Antibody Fv design against a DUF3846 domain-containing protein

The target was a DUF3846 domain-containing protein, or possibly one domain of it. Its site combined exposed strands with loops rich in acidic residues.

Target sequence: MALHIRTNLQTTIVNQTTNPDYFYAEDAEDGDIGMTLPAMQKLVGGFIETVRLAKPVVVEKVSYAWLVINEEGKLSGLAFNAIATKLAKLDNSIGISDVIVGDALLLEHGEIN

Starting Fv: VH: DVQLQESGPGLVKPSQSLSLTCSVTGYSITKGGEWNWIRQFPGNKLEWMGYITNLGNIDYNPSLKNRVSITRDTSKNQFFLKLNSVTAEDTARYYCTRETKRSDYWGQGTLVTVSA VL: DIVMTQSQKFMSTSVGDRVSITCKASQNVNNYLAWYQQKPGQSPKLLIYSATNRRTGVPDRFTGSGSGTDFTLTINNMKSEDLADYFCQQSFILPYTFGAGTKLELK

The predicted pose of the binder on its target:
């Protein structure tokens, strides 16, 4: 399960049921299920950078272990993301004067693929 | 038929560095999963040492962060462990693993003994 | 670090028994708990992921239950091939941590 965090402060649940084309499963016996790289790039609007949250973020009983952001967001002039910036600062994943820009994703443990 | 195989020296002297290679066949290390180093001490205690993900994100066990590094060579489909300044307490069987949400894959493990 | 406690180091059992192995986390790990089986001379093998889900190919006699801090692996109708070490592992908070293991032995 993923949470799409927009710069306009809207958040949207993204999962295999609502967006089946954004996820893949490997073989049926031992297959992984996770968001595809193209889907992550589409949702953040470019190349991605991933951050493991040492302390997961819990939203509506779902635990998210990964934050995915636009790797080049500042160079591309993307808008400030207040929710993502707050999450990254709480986990000490960015410096106190730094910010996250552009849309971001939260992903469950084992769903970054 | 994903297969992982550890290789490296079985005997390392104290204060030196331990270097291991995990060779992966049947699956690309850039495609999916967490690619871990896990060790098992005499007495069967398991310790997660760290991972490199399919996307290149790296995290270490904080108890080892000053001594451990994990790297990869995607062109050879290999990832590596380096552990510096070893002591007899680093004697263990070292495993490389692929972890996913629904499954795991382990090498057979390689015994590393740290002894003068 | 989250400490994973398996209070029973050894458990004596017989073929056909129902066996329950417990694991307690020092903090909430939600459902991010796995159970591993390790037979002598072999690598650990995943049995249960996300606290309750069997890995593909794991027999139905293995059942995971619990959430938060208290977890149980139950083996119904124990078979001789189930004699092994069993480890729990949390993957909720870094670093990932394992229990010390529970060894099943014949009575």
């Amino acid at each position: 399960m993923a949470l799409h965090i927009r710069t306009n402060l809207q958040t949207t649940i993204v999962n295999q049921t609502t967006n089946p084309d954004y996820f893949y499963a490997e073989d049926a016996e031992d297959g992984d299920i996770g968001m595809t790289l193209p889907a992550m790039q589409k949702l953040v609007g470019g190349f991605i950078e991933t951050v493991r949250l040492a302390k997961p973020v819990v939203v509506e009983k779902v635990s998210y272990a990964w934050l995915v952001i636009n790797e080049e967001g500042k160079l591309s002039g993307l808008a400030f993301n207040a929710i993502a910036t707050k999450l990254a600062k709480l986990d000490n994943s960015i410096g106190i004067s730094d910010v996250i820009v552009g849309d971001a994703l939260l992903l469950e443990h084992g769903e970054i693929n | 038929d994903v297969q992982l195989q550890e290789s490296g020296p079985g005997l390392v002297k104290p204060s030196q560095s331990l270097s291991l290679t995990c060779s992966v066949t049947g699956y690309s290390i850039t495609k999916g999963g967490e690619w871990n180093w896990i060790r098992q001490f005499p007495g069967n205690k398991l310790e997660w040492m760290g991972y490199i993900t399919n996307l290149g994100n790296i995290d270490y066990n904080p108890s080892l962060k000053n001594r451990v590094s994990i790297t990869r060579d995607t062109s050879k489909n290999q990832f590596f462990l380096k552990l510096n300044s070893v002591t007899a307490e680093d004697t263990a069987r070292y495993y490389c693993t692929r972890e996913t949400k629904r499954s795991d894959y382990w090498g057979q493990g390689t015994l590393v003994t740290v002894s003068a | 670090d989250i400490v994973m406690t398996q209070s029973q180091k050894f458990m004596s059992t017989s073929v056909g028994d129902r066996v329950s192995i417990t694991c307690k986390a020092s903090q909430n790990v939600n459902n991010y708990l796995a159970w591993y089986q390790q037979k002598p001379g072999q690598s650990p093998k995943l049995l249960i992921y996300s606290a309750t889900n069997r890995r593909t190919g794991v027999p139905d006699r293995f059942t995971g239950s619990g959430s938060g801090t208290d977890f149980t692996l139950t083996i119904n109708n124990m078979k001789s091939e189930d004699l092994a070490d069993y480890f729990c592992q949390q993957s909720f908070i870094l670093p990932y941590t394992f229990g010390a293991g529970t060894k099943l032995e014949l009575k």

All structures and binding effects here were computed, and however believable, none was measured. Numbering is sequential along each chain, not by an antibody scheme. Binder residues are marked VH or VL, and unmarked residues are the target's.

The first candidate was VH N57L/VL Y32W. VH N57 hydrogen-bonded to the T50 backbone and lay against W66, while VL Y32 touched H109 and bonded to E108 and the S63 backbone. The predicted effect on binding was strongly unfavorable, and the starting Fv remained the working design. No reliable complex emerged, so the contacts offered no explanation, and neither replacement could be singled out.

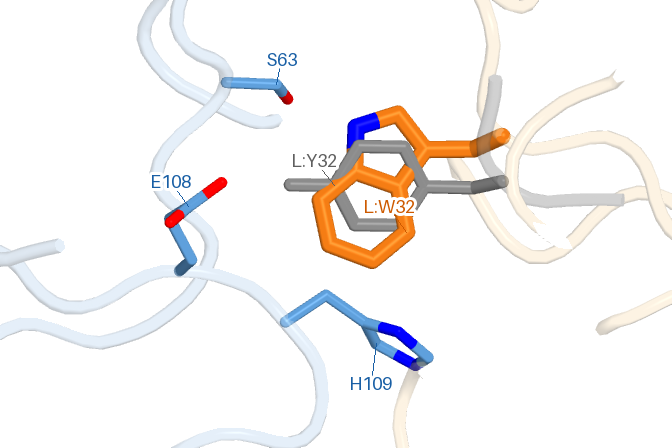
VL Y32W beside S63, E108 and H109, with the old side chain gray, the new one orange and target residues blue. These views use one predicted model apiece and draw its polar contacts as dashes; the text counts only contacts that most of the models share.

VH Y27W replaced a CDR-H1 tyrosine that touched and hydrogen-bonded to E26. It hardly moved predicted binding and was not kept. The tryptophan made no lasting contact, while VH L55 gained one with N113, suggesting that the E26 bond was dispensable.

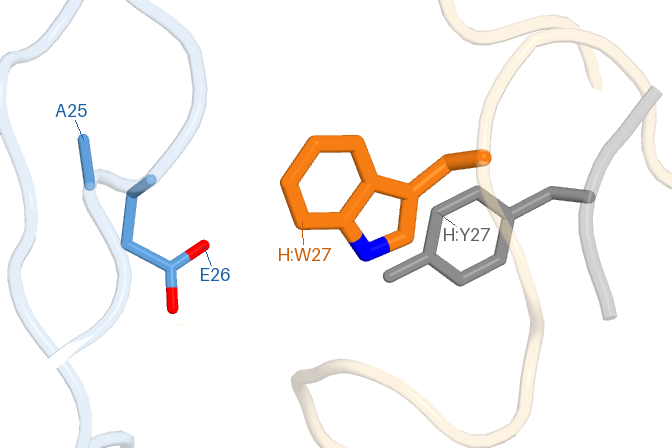
VH Y27W beside A25 and E26.

VH S103T/VL Y32F added a methyl group to a serine resting on D30 and removed the hydroxyl from the tyrosine beside S63, E108 and H109. Following these replacements, the Fv was predicted to bind more weakly, and both were dropped. The modelled placement was too uncertain to show why.

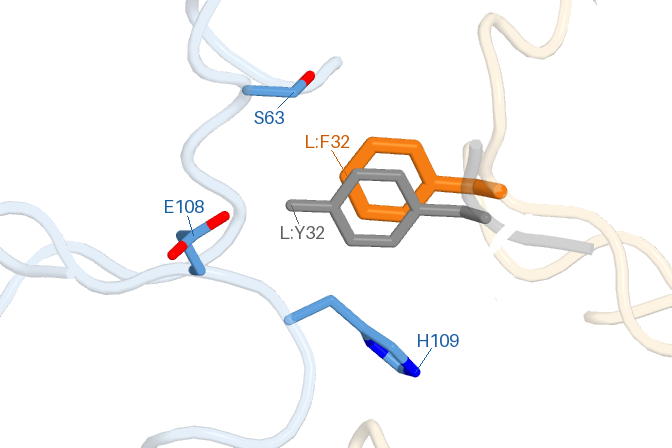
VL Y32F beside S63, E108 and H109.

VL L94A shortened a CDR-L3 leucine that lay against R52. With alanine in place, computed binding stayed about level, and the leucine was retained. The contact disappeared, and VH E34 traded its R52 salt bridge for contacts with H109 and G110, which may have compensated.

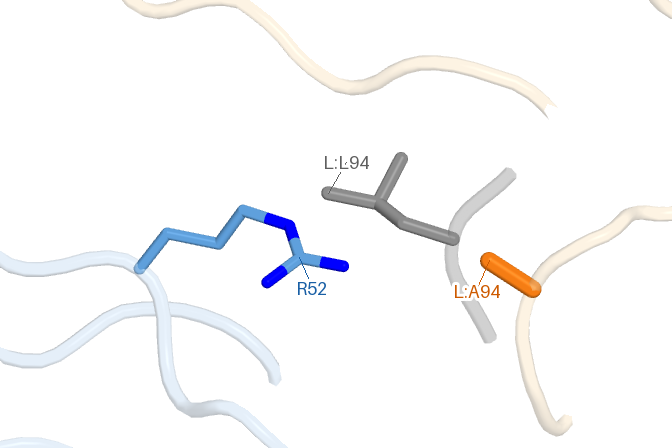
VL L94A beside R52.

VH K101R changed a CDR-H3 lysine that touched G110 and formed salt bridges with E108 and E111. This charge-preserving replacement left predicted binding much as it was and was not adopted. Arginine kept only the E108 bridge, and VL N30 gained a bond to S63. Either cation seemed acceptable to this acidic patch.

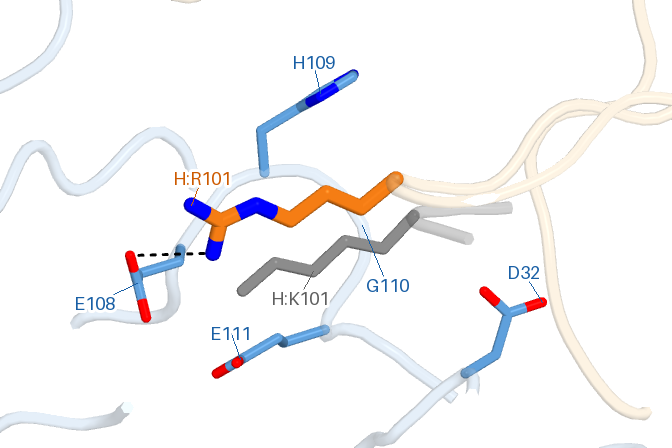
VH K101R beside D32, E108, H109, G110 and E111.

VL Y32V put a small branched side chain in place of the CDR-L1 ring that contacted S63, E108 and H109. When its effect on binding was computed, the call was strongly favorable, and it became the working design. Valine touched only H109, while VL N30 reached V58 and the VL F92 backbone bonded to R52. R52 lost its polar links to VH E34, VH Y51 and VL Y96. Removing bulk may have let the VL loops settle better, outweighing the lost bonds.

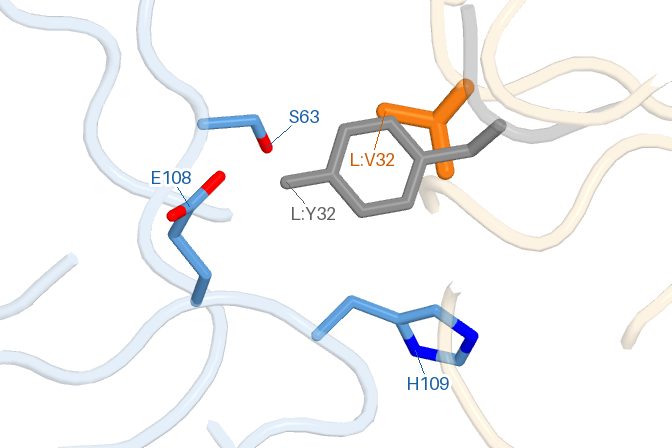
VL Y32V beside S63, E108 and H109.

VH T53S/VH E99Q altered a threonine resting on W66 and a glutamate that grazed H109. The pair impaired predicted binding and was set aside. Serine only brushed W66, glutamine found no stable partner, and VL S91 lost a bond to H109. Looser packing or the lost charge could have been responsible.

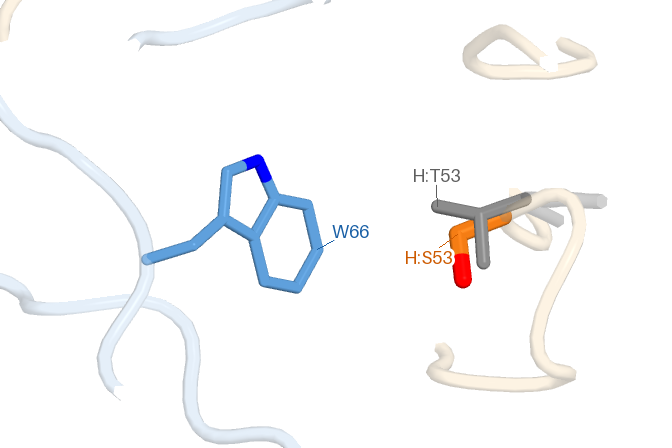
VH T53S beside W66.

VL I93E introduced a charge where isoleucine skimmed A54 and P56. Afterwards the Fv was expected to bind about as strongly as before, so the working design stood. Glutamate lay against K55 without a salt bridge, and VL N30 exchanged V58 for the K61 backbone. Gains and losses apparently balanced.

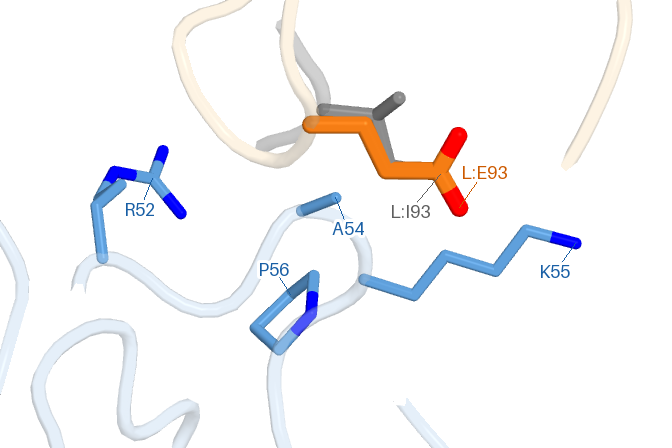
VL I93E beside R52, A54, K55 and P56.

VH T100N/VL I93E combined that glutamate with a change to the CDR-H3 threonine that touched and bonded to D32. With both in place, predicted binding rose sharply, and both entered the working design. Asparagine bonded to the G31 backbone and rested on I33, whereas glutamate made only glancing contacts. Since VL I93E alone had been neutral, the asparagine probably drove the gain, its amide suiting the loop's exposed backbone, though cooperation between the two remained possible.

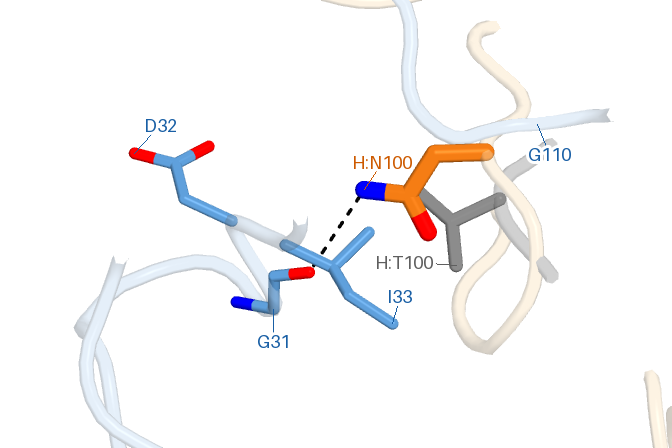
VH T100N beside G31, D32, I33 and G110.

VH N100W exchanged the asparagine at G31 and I33 for a large aromatic residue. This replacement greatly weakened modelled binding and was discarded. Tryptophan lay on D32 without the G31 bond, and VH V2 and VH Y27 lost their hold on D30. Its bulk probably disturbed the fit along the acidic loop.

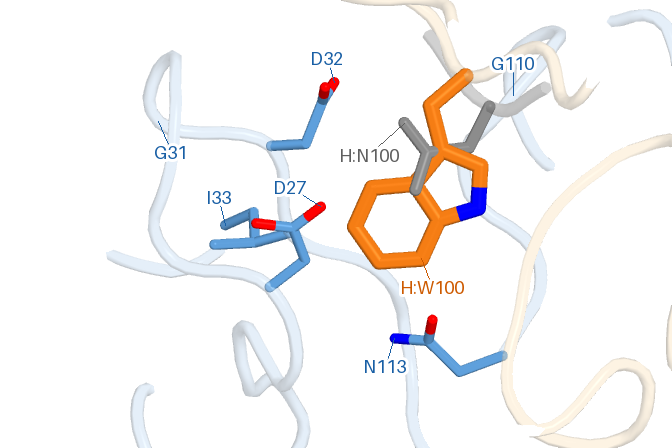
VH N100W beside D27, G31, D32, I33, G110 and N113.

VL E93M replaced the glutamate that hovered at the edge of R52, A54, K55 and P56. The binding prediction was favorable, and methionine joined the working design. It settled against P56, while VL Y96 shifted from H109 to bond with R52. A flexible nonpolar chain plausibly fitted the proline ring better than glutamate or branched isoleucine had.

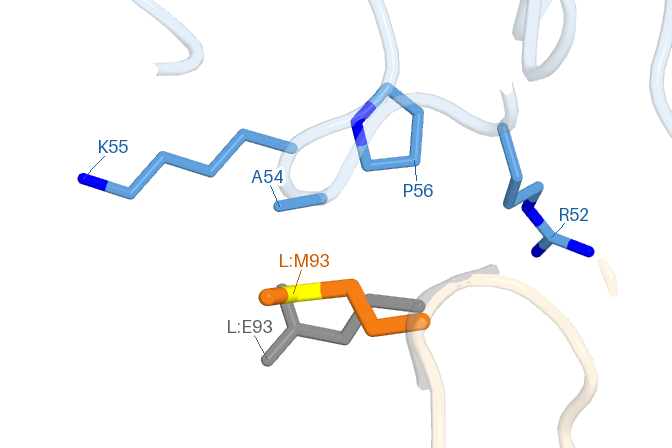
VL E93M beside R52, A54, K55 and P56.

VL S91Y/VL L94W enlarged a serine bonded to H109 and the leucine against R52. Together they reduced predicted binding and were not kept. Tyrosine touched H109 and preserved the backbone bond but lost the side-chain one, and tryptophan scarcely reached R52. Either ring may have fitted poorly.

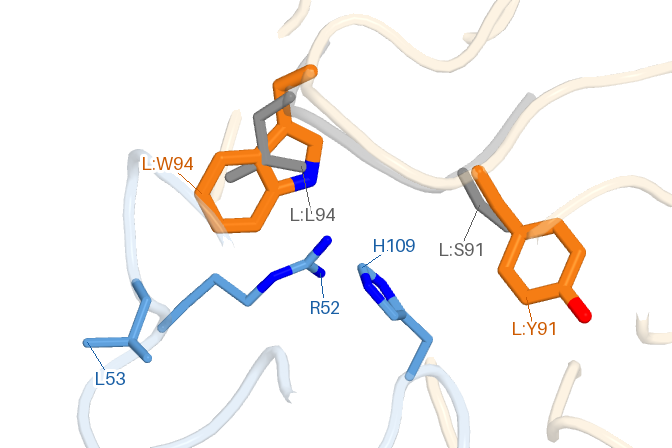
VL S91Y/VL L94W beside R52, L53 and H109.

VH N57D/VH N100G changed two asparagines, the first contacting T50 and W66, the second G31 and I33. Following this pair, modelled binding was far weaker, and both asparagines stayed. Aspartate still contacted T50 and W66, but glycine lost G31 and I33, and VH Y27 let go of D30 and D32. That resembled VH N100W, although extra negative charge near an acidic target could also have contributed.

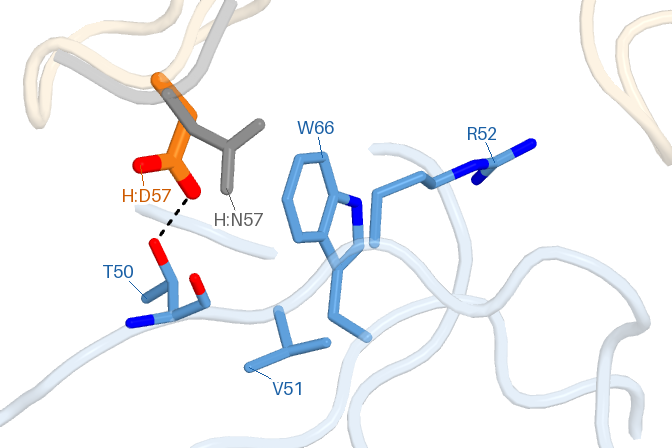
VH N57D beside T50, V51, R52 and W66.

VH S103I/VL Y96Q replaced a serine now just brushing D30 and G31 and the tyrosine holding R52. With these in place, predicted binding fell steeply, and the candidate was dropped. Isoleucine met G31, glutamine had no consistent contact, and the salt bridge from VH R98 to D32 vanished. Releasing R52 and crowding the acidic loop were both plausible causes.

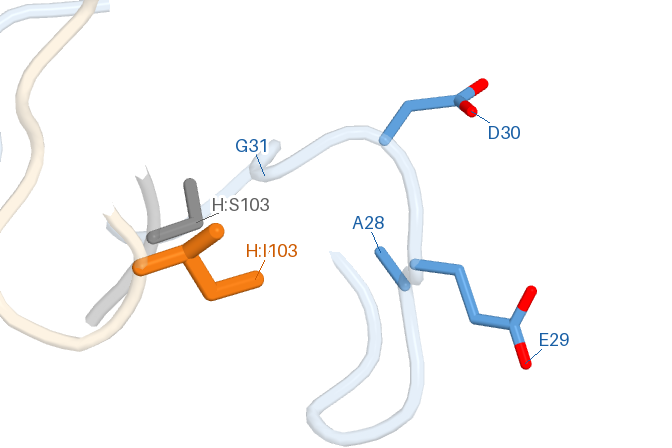
VH S103I beside A28, E29, D30 and G31.

VH N54F changed a CDR-H2 asparagine that touched N113 and bonded to its backbone. The aromatic replacement weakened computed binding and was not adopted. Phenylalanine lay on I112 instead, while VH L55 lost N113 and VH N57 lost W66, suggesting that the ring displaced its neighbors.

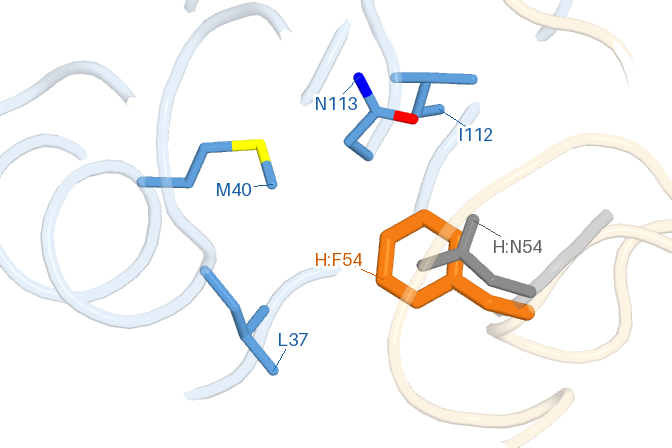
VH N54F beside L37, M40, I112 and N113.

VH N54T put threonine at the same N113 contact. Its predicted effect on binding was about neutral, leaving the working design unchanged. Threonine touched N113 without the hydrogen bond, and VH T53 gained I112. Modest size therefore seemed to matter more here than the bond.

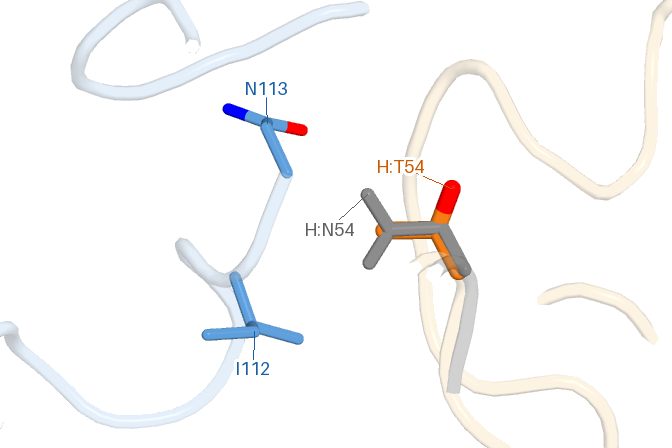
VH N54T beside I112 and N113.

The best design carried VH T100N/VL Y32V/VL I93M. It was predicted to bind far better than the starting Fv, with a confidently modelled interface.

Final Fv: VH: DVQLQESGPGLVKPSQSLSLTCSVTGYSITKGGEWNWIRQFPGNKLEWMGYITNLGNIDYNPSLKNRVSITRDTSKNQFFLKLNSVTAEDTARYYCTRENKRSDYWGQGTLVTVSA VL: DIVMTQSQKFMSTSVGDRVSITCKASQNVNNVLAWYQQKPGQSPKLLIYSATNRRTGVPDRFTGSGSGTDFTLTINNMKSEDLADYFCQQSFMLPYTFGAGTKLELK

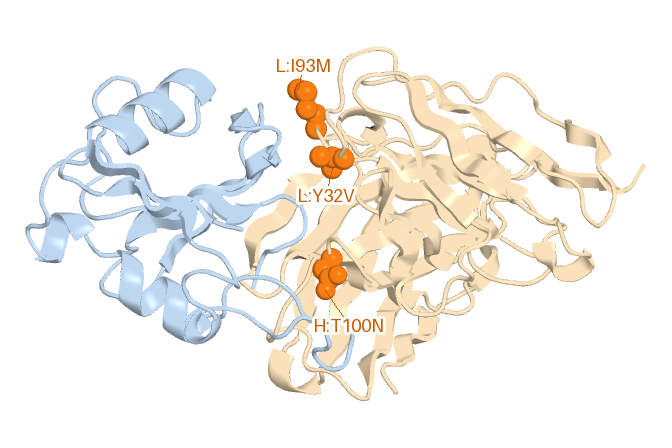
The final complex, with the target pale blue, the binder pale orange and side chains that differ from the start as orange spheres.

Overall, the predictions favored a small nonpolar residue at VL 32 against H109, asparagine at VH 100 against G31 and I33, and a flexible hydrophobic residue at VL 93 against P56. Around these, the favored interface kept positive charges at VH 98 and VH 101 facing D32, E108 and E111, and a compact polar residue at VH 54 beside N113. VH Y51, VH T53 and VH N57 covered W66, VH E34 and VL Y96 held R52, and VL S91 bonded to H109.

The predictions disfavored aromatic bulk at VL 32, VH 54 and VH 100. With less certainty, because the replacements came in pairs, they also argued against glycine at VH 100, larger residues at VH 103 or VL 91 and VL 94, and giving up VH T53, VH N57 or VL Y96.